Mutating a minibinder against a spider DUF19 protein

The binder covered a mostly helical face of a DUF19 domain-containing protein from the spider Araneus ventricosus, together with a loop near the target's N-terminus. This surface mixed exposed hydrophobic side chains with charged ones, and the 92-residue minibinder met it mainly through its first and fourth helices. All structures and binding outcomes here were computed, and none was measured.

Target sequence: MVVIYGFSMDPESLNIYYDCYNFGNCVSDGQSHQKLQHCISNVTAQDLEEAYQYVNGGFFKYKSSDEVDAVKEYCSYKGQQKRDAFDETLNGVLSYKMKVCASSQEQDQCTRFKKALNCFFPILEEFHEQGKC

Starting binder sequence: MEVPELLVRLLRANLYAIEGSKAALRAARRYAKEAKRAIKHVKNPKIRAAYEEILRDGEDVLEGVERYGDDPAAREIIKAKSRQMGQKILDH

Predicted structure:
Amino acid sequence: MVVIYGFSMDPESLNIYYDCYNFGNCVSDGQSHQKLQHCISNVTAQDLEEAYQYVNGGFFKYKSSDEVDAVKEYCSYKGQQKRDAFDETLNGVLSYKMKVCASSQEQDQCTRFKKALNCFFPILEEFHEQGKC
Amino acid sequence: MEVPELLVRLLRANLYAIEGSKAALRAARRYAKEAKRAIKHVKNPKIRAAYEEILRDGEDVLEGVERYGDDPAAREIIKAKSRQMGQKILDH
């Protein structure tokens, strides 16, 4: 069966993204984590911090003051709280990307986010196909 | 609520509505209505057209759920349309 490459927003795909994000960022400290970090390297630290503030400002209220600590906080969550945090953070990140891409003065940032997201989700699908999550 | 958030929330609500959630169906109706109104105020015509295209996909999913939600074959077609909407959100 040929695996469809790309971003999918059906309930099955959302479960895959959740499980595999948790694997890659909260459980794995090896090659899988590094693959996700490679995708994230398409954006700057400033880009990540701005996206975090946008998420925190209207989607999910992390207690942490910056993105790095927020990932640690997220990984400490369990059950429905963790799922809610994932779902709202994803909503916020996608919303932030679209907002940036609508700004004529932020097109370099738009391009960086597009590259990161189009790298990130296929890697999560790959983890799933490999049985890691 | 700005257009980007409305479209992303519509996409999510549609996905749960496809699976039978009546609360998600009600939310999707609200988000679609609000998005249609908010898009009218987007001044840049290229951005407005892109948002309208994404919204059209979301409205097609919503209509499909309302009319054919109990038909497994139709549900697969509706899911495919939802994937199309999601990809446009990512690519925009």
């Amino acid at each position: 069966m040929v695996v469809i490459y790309g971003f999918s927003m059906d309930p099955e795909s959302l479960n895959i993204y959740y499980d595999c994000y948790n694997f890659g960022n909260c459980v794995s400290d090896g090659q899988s984590h590094q693959k996700l970090q490679h995708c994230i390297s398409n954006v700057t630290a400033q880009d990540l911090e701005e996206a975090y503030q946008y998420v925190n400002g209207g989607f999910f209220k992390y207690k942490s003051s910056d993105e790095v600590d927020a990932v640690k906080e997220y990984c400490s969550y369990k059950g429905q709280q963790k799922r809610d945090a994932f779902d709202e953070t994803l909503n916020g990140v996608l919303s932030y990307k679209m907002k940036v891409c609508a700004s004529s003065q932020e097109q370099d940032q738009c391009t960086r986010f597009k590259k990161a997201l189009n790298c990130f989700f296929p890697i999560l699908e790959e983890f799933h196909e490999q049985g890691k999550c | 609520m700005e257009v980007p958030e409305l479209l992303v929330r519509l996409l999510r609500a549609n996905l749960y509505a496809i699976e039978g959630s009546k609360a998600a169906l009600r939310a999707a109706r609200r988000y679609a209505k609000e998005a249609k109104r908010a898009i009218k105020h987007v001044k840049n015509p290229k951005i407005r057209a892109a948002y309208e295209e994404i919204l059209r996909d979301g409205e097609d999913v919503l209509e499909g759920v309302e009319r054919y939600g109990d038909d497994p074959a139709a549900r697969e077609i509706i899911k495919a349309k939802s994937r199309q909407m999601g990809q446009k959100i990512l690519d925009h």

The first trial made E53→D in the binder's third helix, where E53 had no lasting contact with the target. The design ranked better than the start and became the running best. D53 made no lasting contact either, so the interface did not explain the gain.

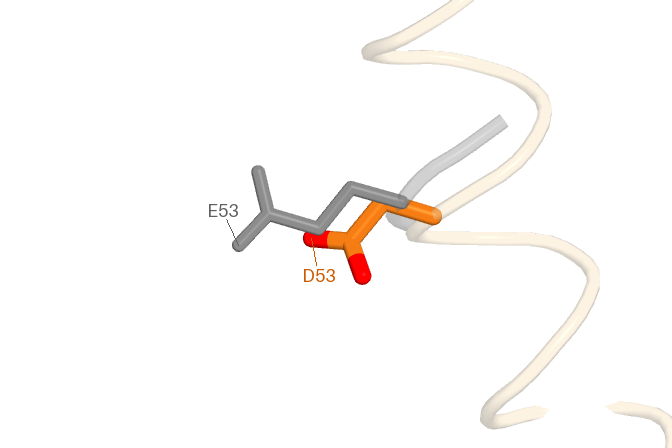
E53→D, with the old side chain gray and the new one orange; target residues, blue in the close-ups, are too distant to appear here. Each close-up shows one of several predicted models, with close polar atoms joined by dashes; the text follows the consensus of the predictions, so the two can differ.

H92→F changed the binder's last residue, which lay against target M98 and hydrogen-bonded to K114 through the backbone. Predicted affinity increased greatly, and the mutation was kept. F92 retained both contacts, reached target C101 and A102, and added a backbone hydrogen bond to K97, while binder L90 gained contact with target F121. A nonpolar ring probably suited this hydrophobic patch better than the polar imidazole.

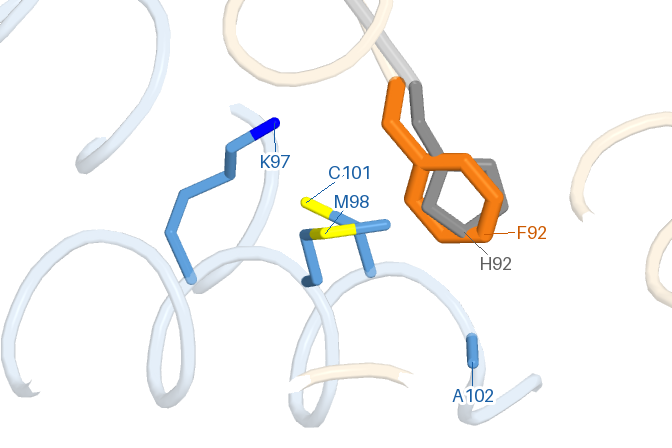
H92→F beside target K97, M98, C101 and A102.

In the first helix, L11→I altered a residue resting on target M9. The design ranked about the same, and leucine stayed. Isoleucine also touched M9, although binder R12 lost contact with target L14.

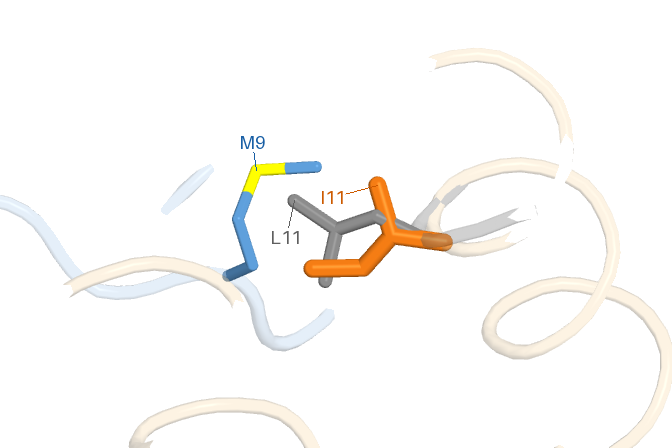
L11→I beside target M9.

Y51→W enlarged a third-helix ring that touched target M98. The mutation was predicted to be harmless but no improvement, and was dropped. Tryptophan reached A102 as well as M98, showing that an extra contact need not raise the ranking.

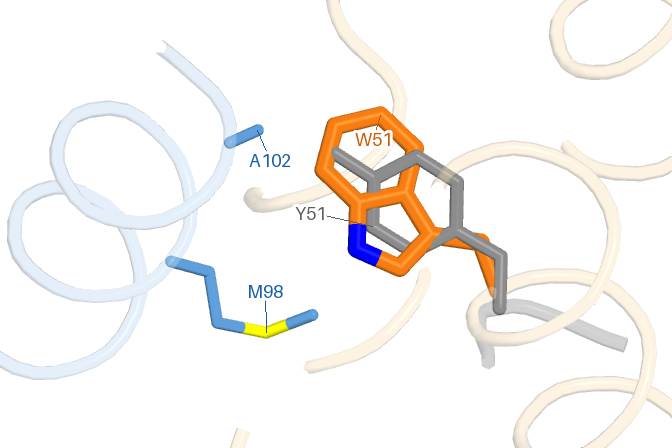
Y51→W beside target M98 and A102.

The next trial, I89→V, shortened a fourth-helix residue that leaned on target M98 and formed a backbone hydrogen bond with K97. Predicted affinity barely moved, so I89 remained. Valine preserved both interactions, suggesting that the extra carbon mattered little.

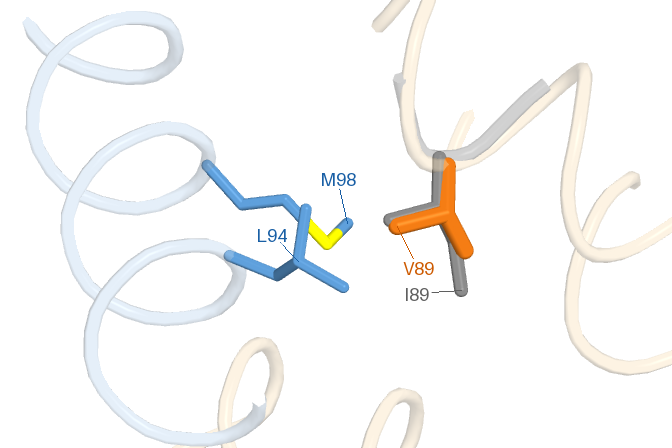
I89→V beside target L94 and M98.

Near the binder's N-terminus, E2→D shortened a loop residue that only grazed target K99. It was expected neither to help nor to hurt, and was set aside. D2 brushed Y54 and K99, keeping the same charge at the fringe of the interface.

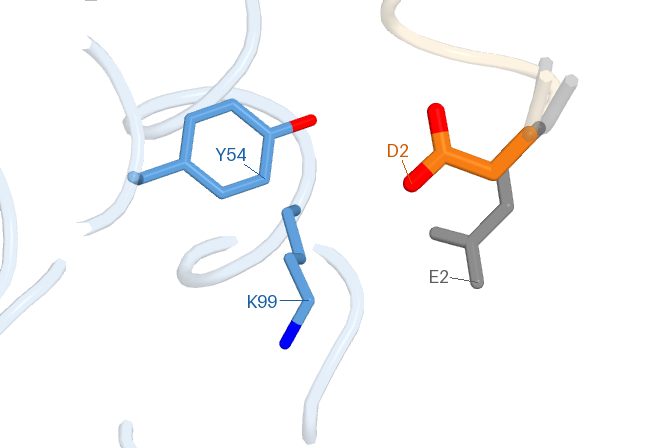
E2→D beside target Y54 and K99.

F92→Y added a hydroxyl to the terminal ring, which sat against target M98, C101 and A102, with backbone hydrogen bonds to K97 and K114. The design ranked worse, and phenylalanine stayed. Y92 made only glancing contact with K97, C101 and K114. Since histidine had also done less well here, the patch appeared to prefer a ring without polar atoms.

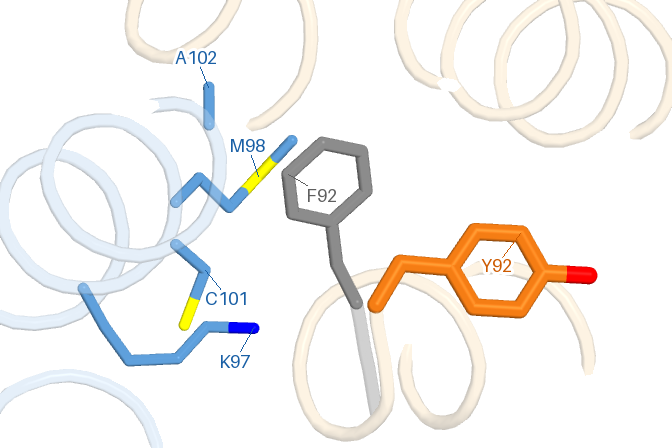
F92→Y beside target K97, M98, C101 and A102.

V8→I enlarged a first-helix residue nestled against target N91, L94 and S95. The ranking held steady, and valine was retained. Isoleucine touched the same residues, while gains at binder R12 came with losses at L15, E19 and R83. Either branched side chain seemed to fit.

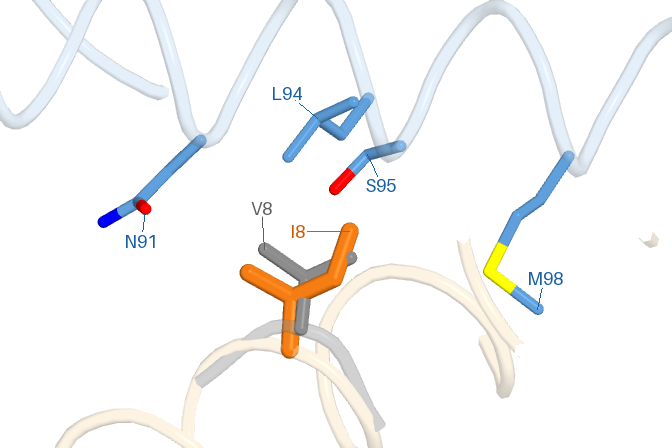
V8→I beside target N91, L94, S95 and M98.

E19→P placed proline in the loop after the first helix, where glutamate touched target P11. This was predicted to be helpful, and the design became the running best. P19 itself hardly reached P11, but binder Y16 now lay against target L14 and hydrogen-bonded to target R83, and binder R12 settled against N91. Proline restricts the backbone, so it may have helped by positioning the end of the helix.

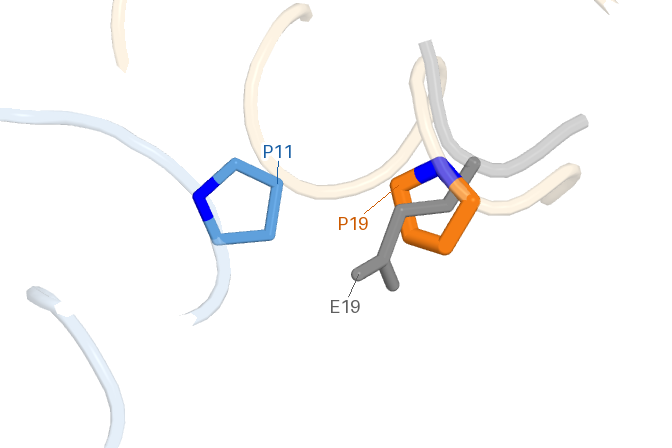
E19→P beside target P11.

R12→L replaced a first-helix arginine that contacted target D87 and N91 and formed a salt bridge with E88. Predicted affinity was essentially unchanged, and arginine stayed. Leucine kept only the N91 contact, while binder P19 moved against target P11. The salt bridge was apparently dispensable, perhaps because water competes for exposed charges.

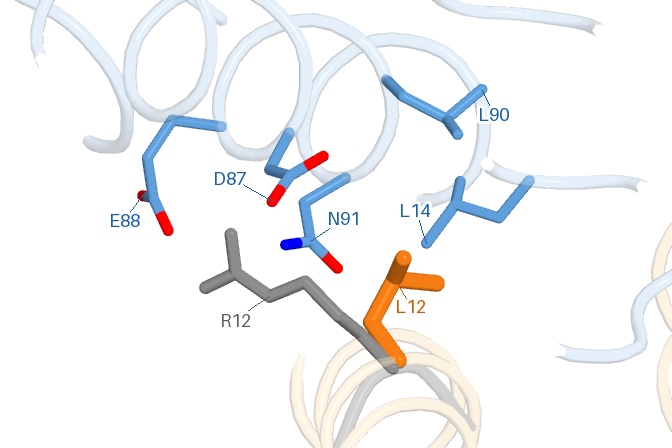
R12→L beside target L14, D87, E88, L90 and N91.

In the binder's fourth helix, R83→H changed a residue that touched target S8 and formed a salt bridge with D10. The mutation was expected to hurt and was discarded. Histidine touched only S8, and binder Y16 lost contacts with target L14, R83 and D87. Being shorter and mostly uncharged, histidine was probably a poor partner for D10.

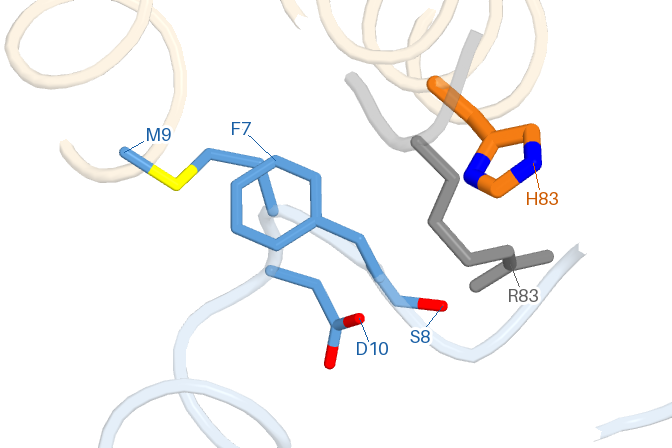
R83→H beside target F7, S8, M9 and D10.

D91→Q removed a charge near the binder's C-terminus, at a residue whose only contact was a backbone hydrogen bond with target K114. The design ranked level with the running best and was not adopted. Glutamine kept the bond, as would be expected if the side chain contributed little.

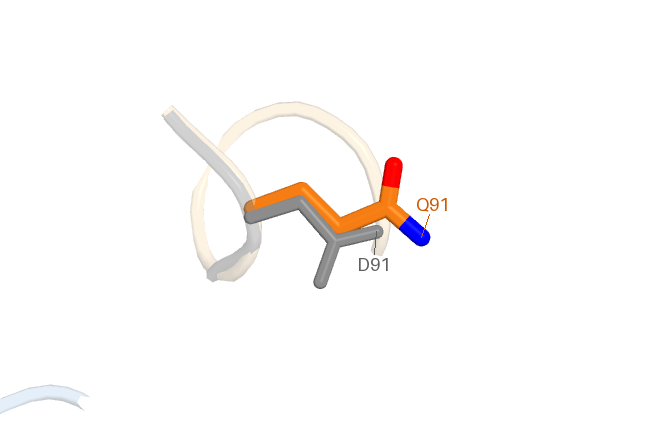
D91→Q, with no target residue near enough to be drawn.

E5→R reversed the charge of a first-helix residue lying against target F59. The prediction was neutral, so E5 remained. Arginine kept F59, added packing and a hydrogen bond with Y54, and made a backbone hydrogen bond with S95, all without a computed benefit.

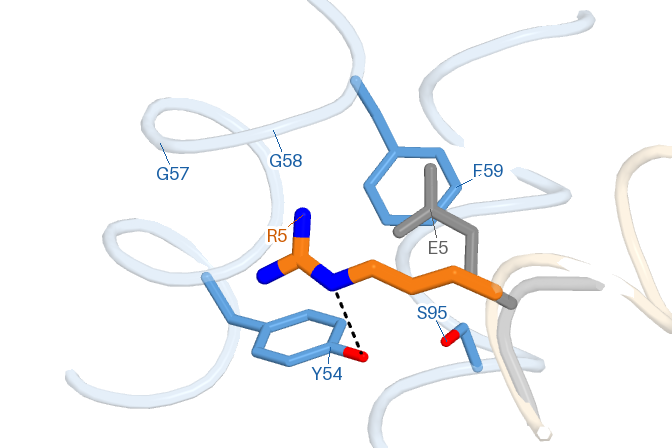
E5→R beside target Y54, G57, G58, F59 and S95.

L11→I was tried again, now with P19 present and leucine still resting on target M9. Predicted affinity decreased, and leucine was kept. I11 still touched M9, but binder R12 lost its packing on target N91, and Y16 lost target L14 and R83. These contacts had arrived with P19, so branching close to the backbone may have disturbed an arrangement absent in the earlier trial.

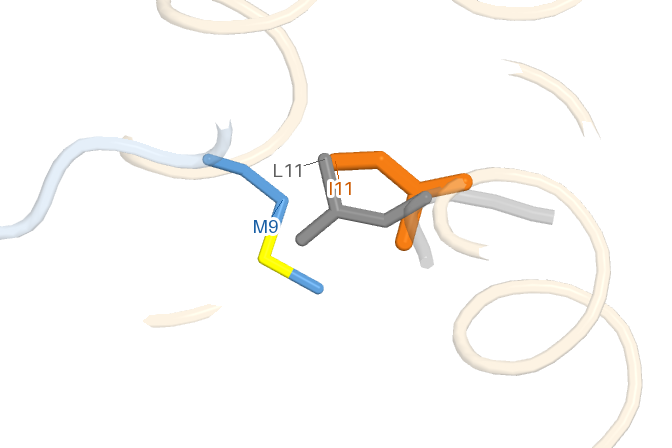
L11→I beside target M9.

S82→M replaced a small fourth-helix residue that hydrogen-bonded to the backbone of target M9. The mutation was predicted to be harmful and was rejected. Methionine packed against M9 but could not supply the serine's hydroxyl bond. Binder L15 lost M9 and Y16 lost target L14 and R83, suggesting that the added bulk also displaced the first helix.

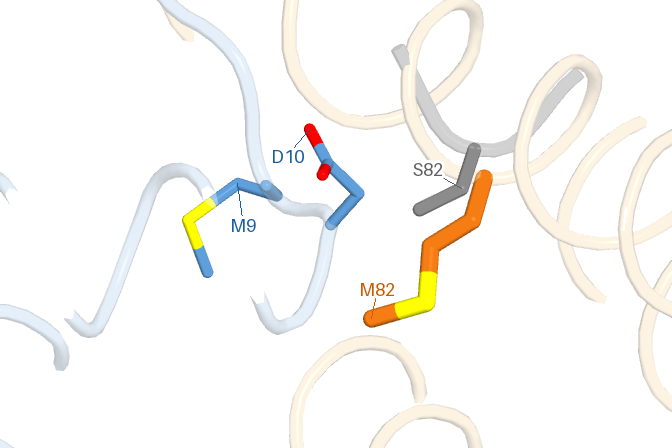
S82→M beside target M9 and D10.

E5→K put lysine in place of the glutamate touching target F59. The design ranked worse, leaving the running best unchanged. K5 kept F59 and hydrogen-bonded to the backbone of G58, while binder Y16 lost its contacts with target L14 and D87. Arginine had been tolerated, so positive charge alone was an unlikely cause, and the local contacts did not explain the decline.

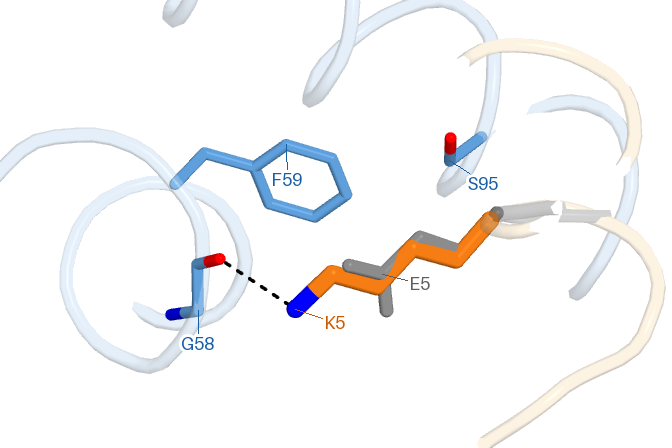
E5→K beside target G58, F59 and S95.

The best design overall carried E53→D, H92→F and E19→P. It ranked far better than the start, and its interface was predicted with confidence.

Final binder sequence: MEVPELLVRLLRANLYAIPGSKAALRAARRYAKEAKRAIKHVKNPKIRAAYEDILRDGEDVLEGVERYGDDPAAREIIKAKSRQMGQKILDF

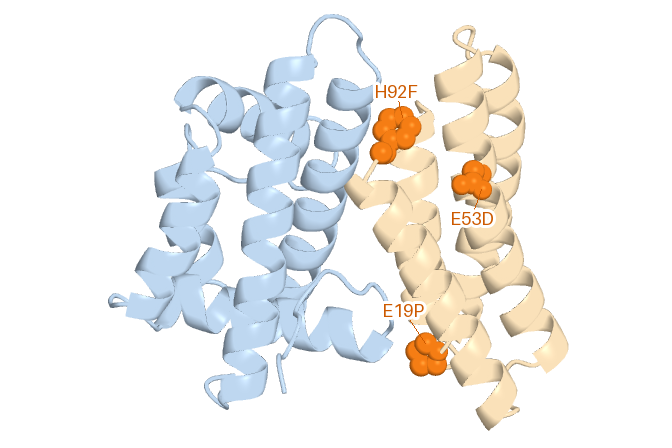
The final complex, with the target pale blue, the binder pale orange and the side chains that differ from the start as orange spheres.

For this target, the predictions favored a nonpolar ring at binder position 92, covering target M98, C101 and A102, with backbone hydrogen bonds from positions 89 to 92 securing K97 and K114. Hydrophobic residues at binder positions 8, 51 and 89 covered target L94 and M98 and tolerated modest changes in size. Along the target's N-terminal loop, the favored binder residues were leucine at 11 and a small hydrogen-bonding serine at 82, both for M9, and arginine at 83 for D10.

The predictions also favored aspartate at binder position 53, for unclear reasons, and proline at 19, with Y16 lying against target L14, R83 and D87. Every design that ranked worse after proline was introduced had lost some of those Y16 contacts, although Y16 itself was never mutated. The changes to avoid were a polar ring at 92, histidine at 83, methionine at 82, lysine at 5, and isoleucine at 11 once P19 was present.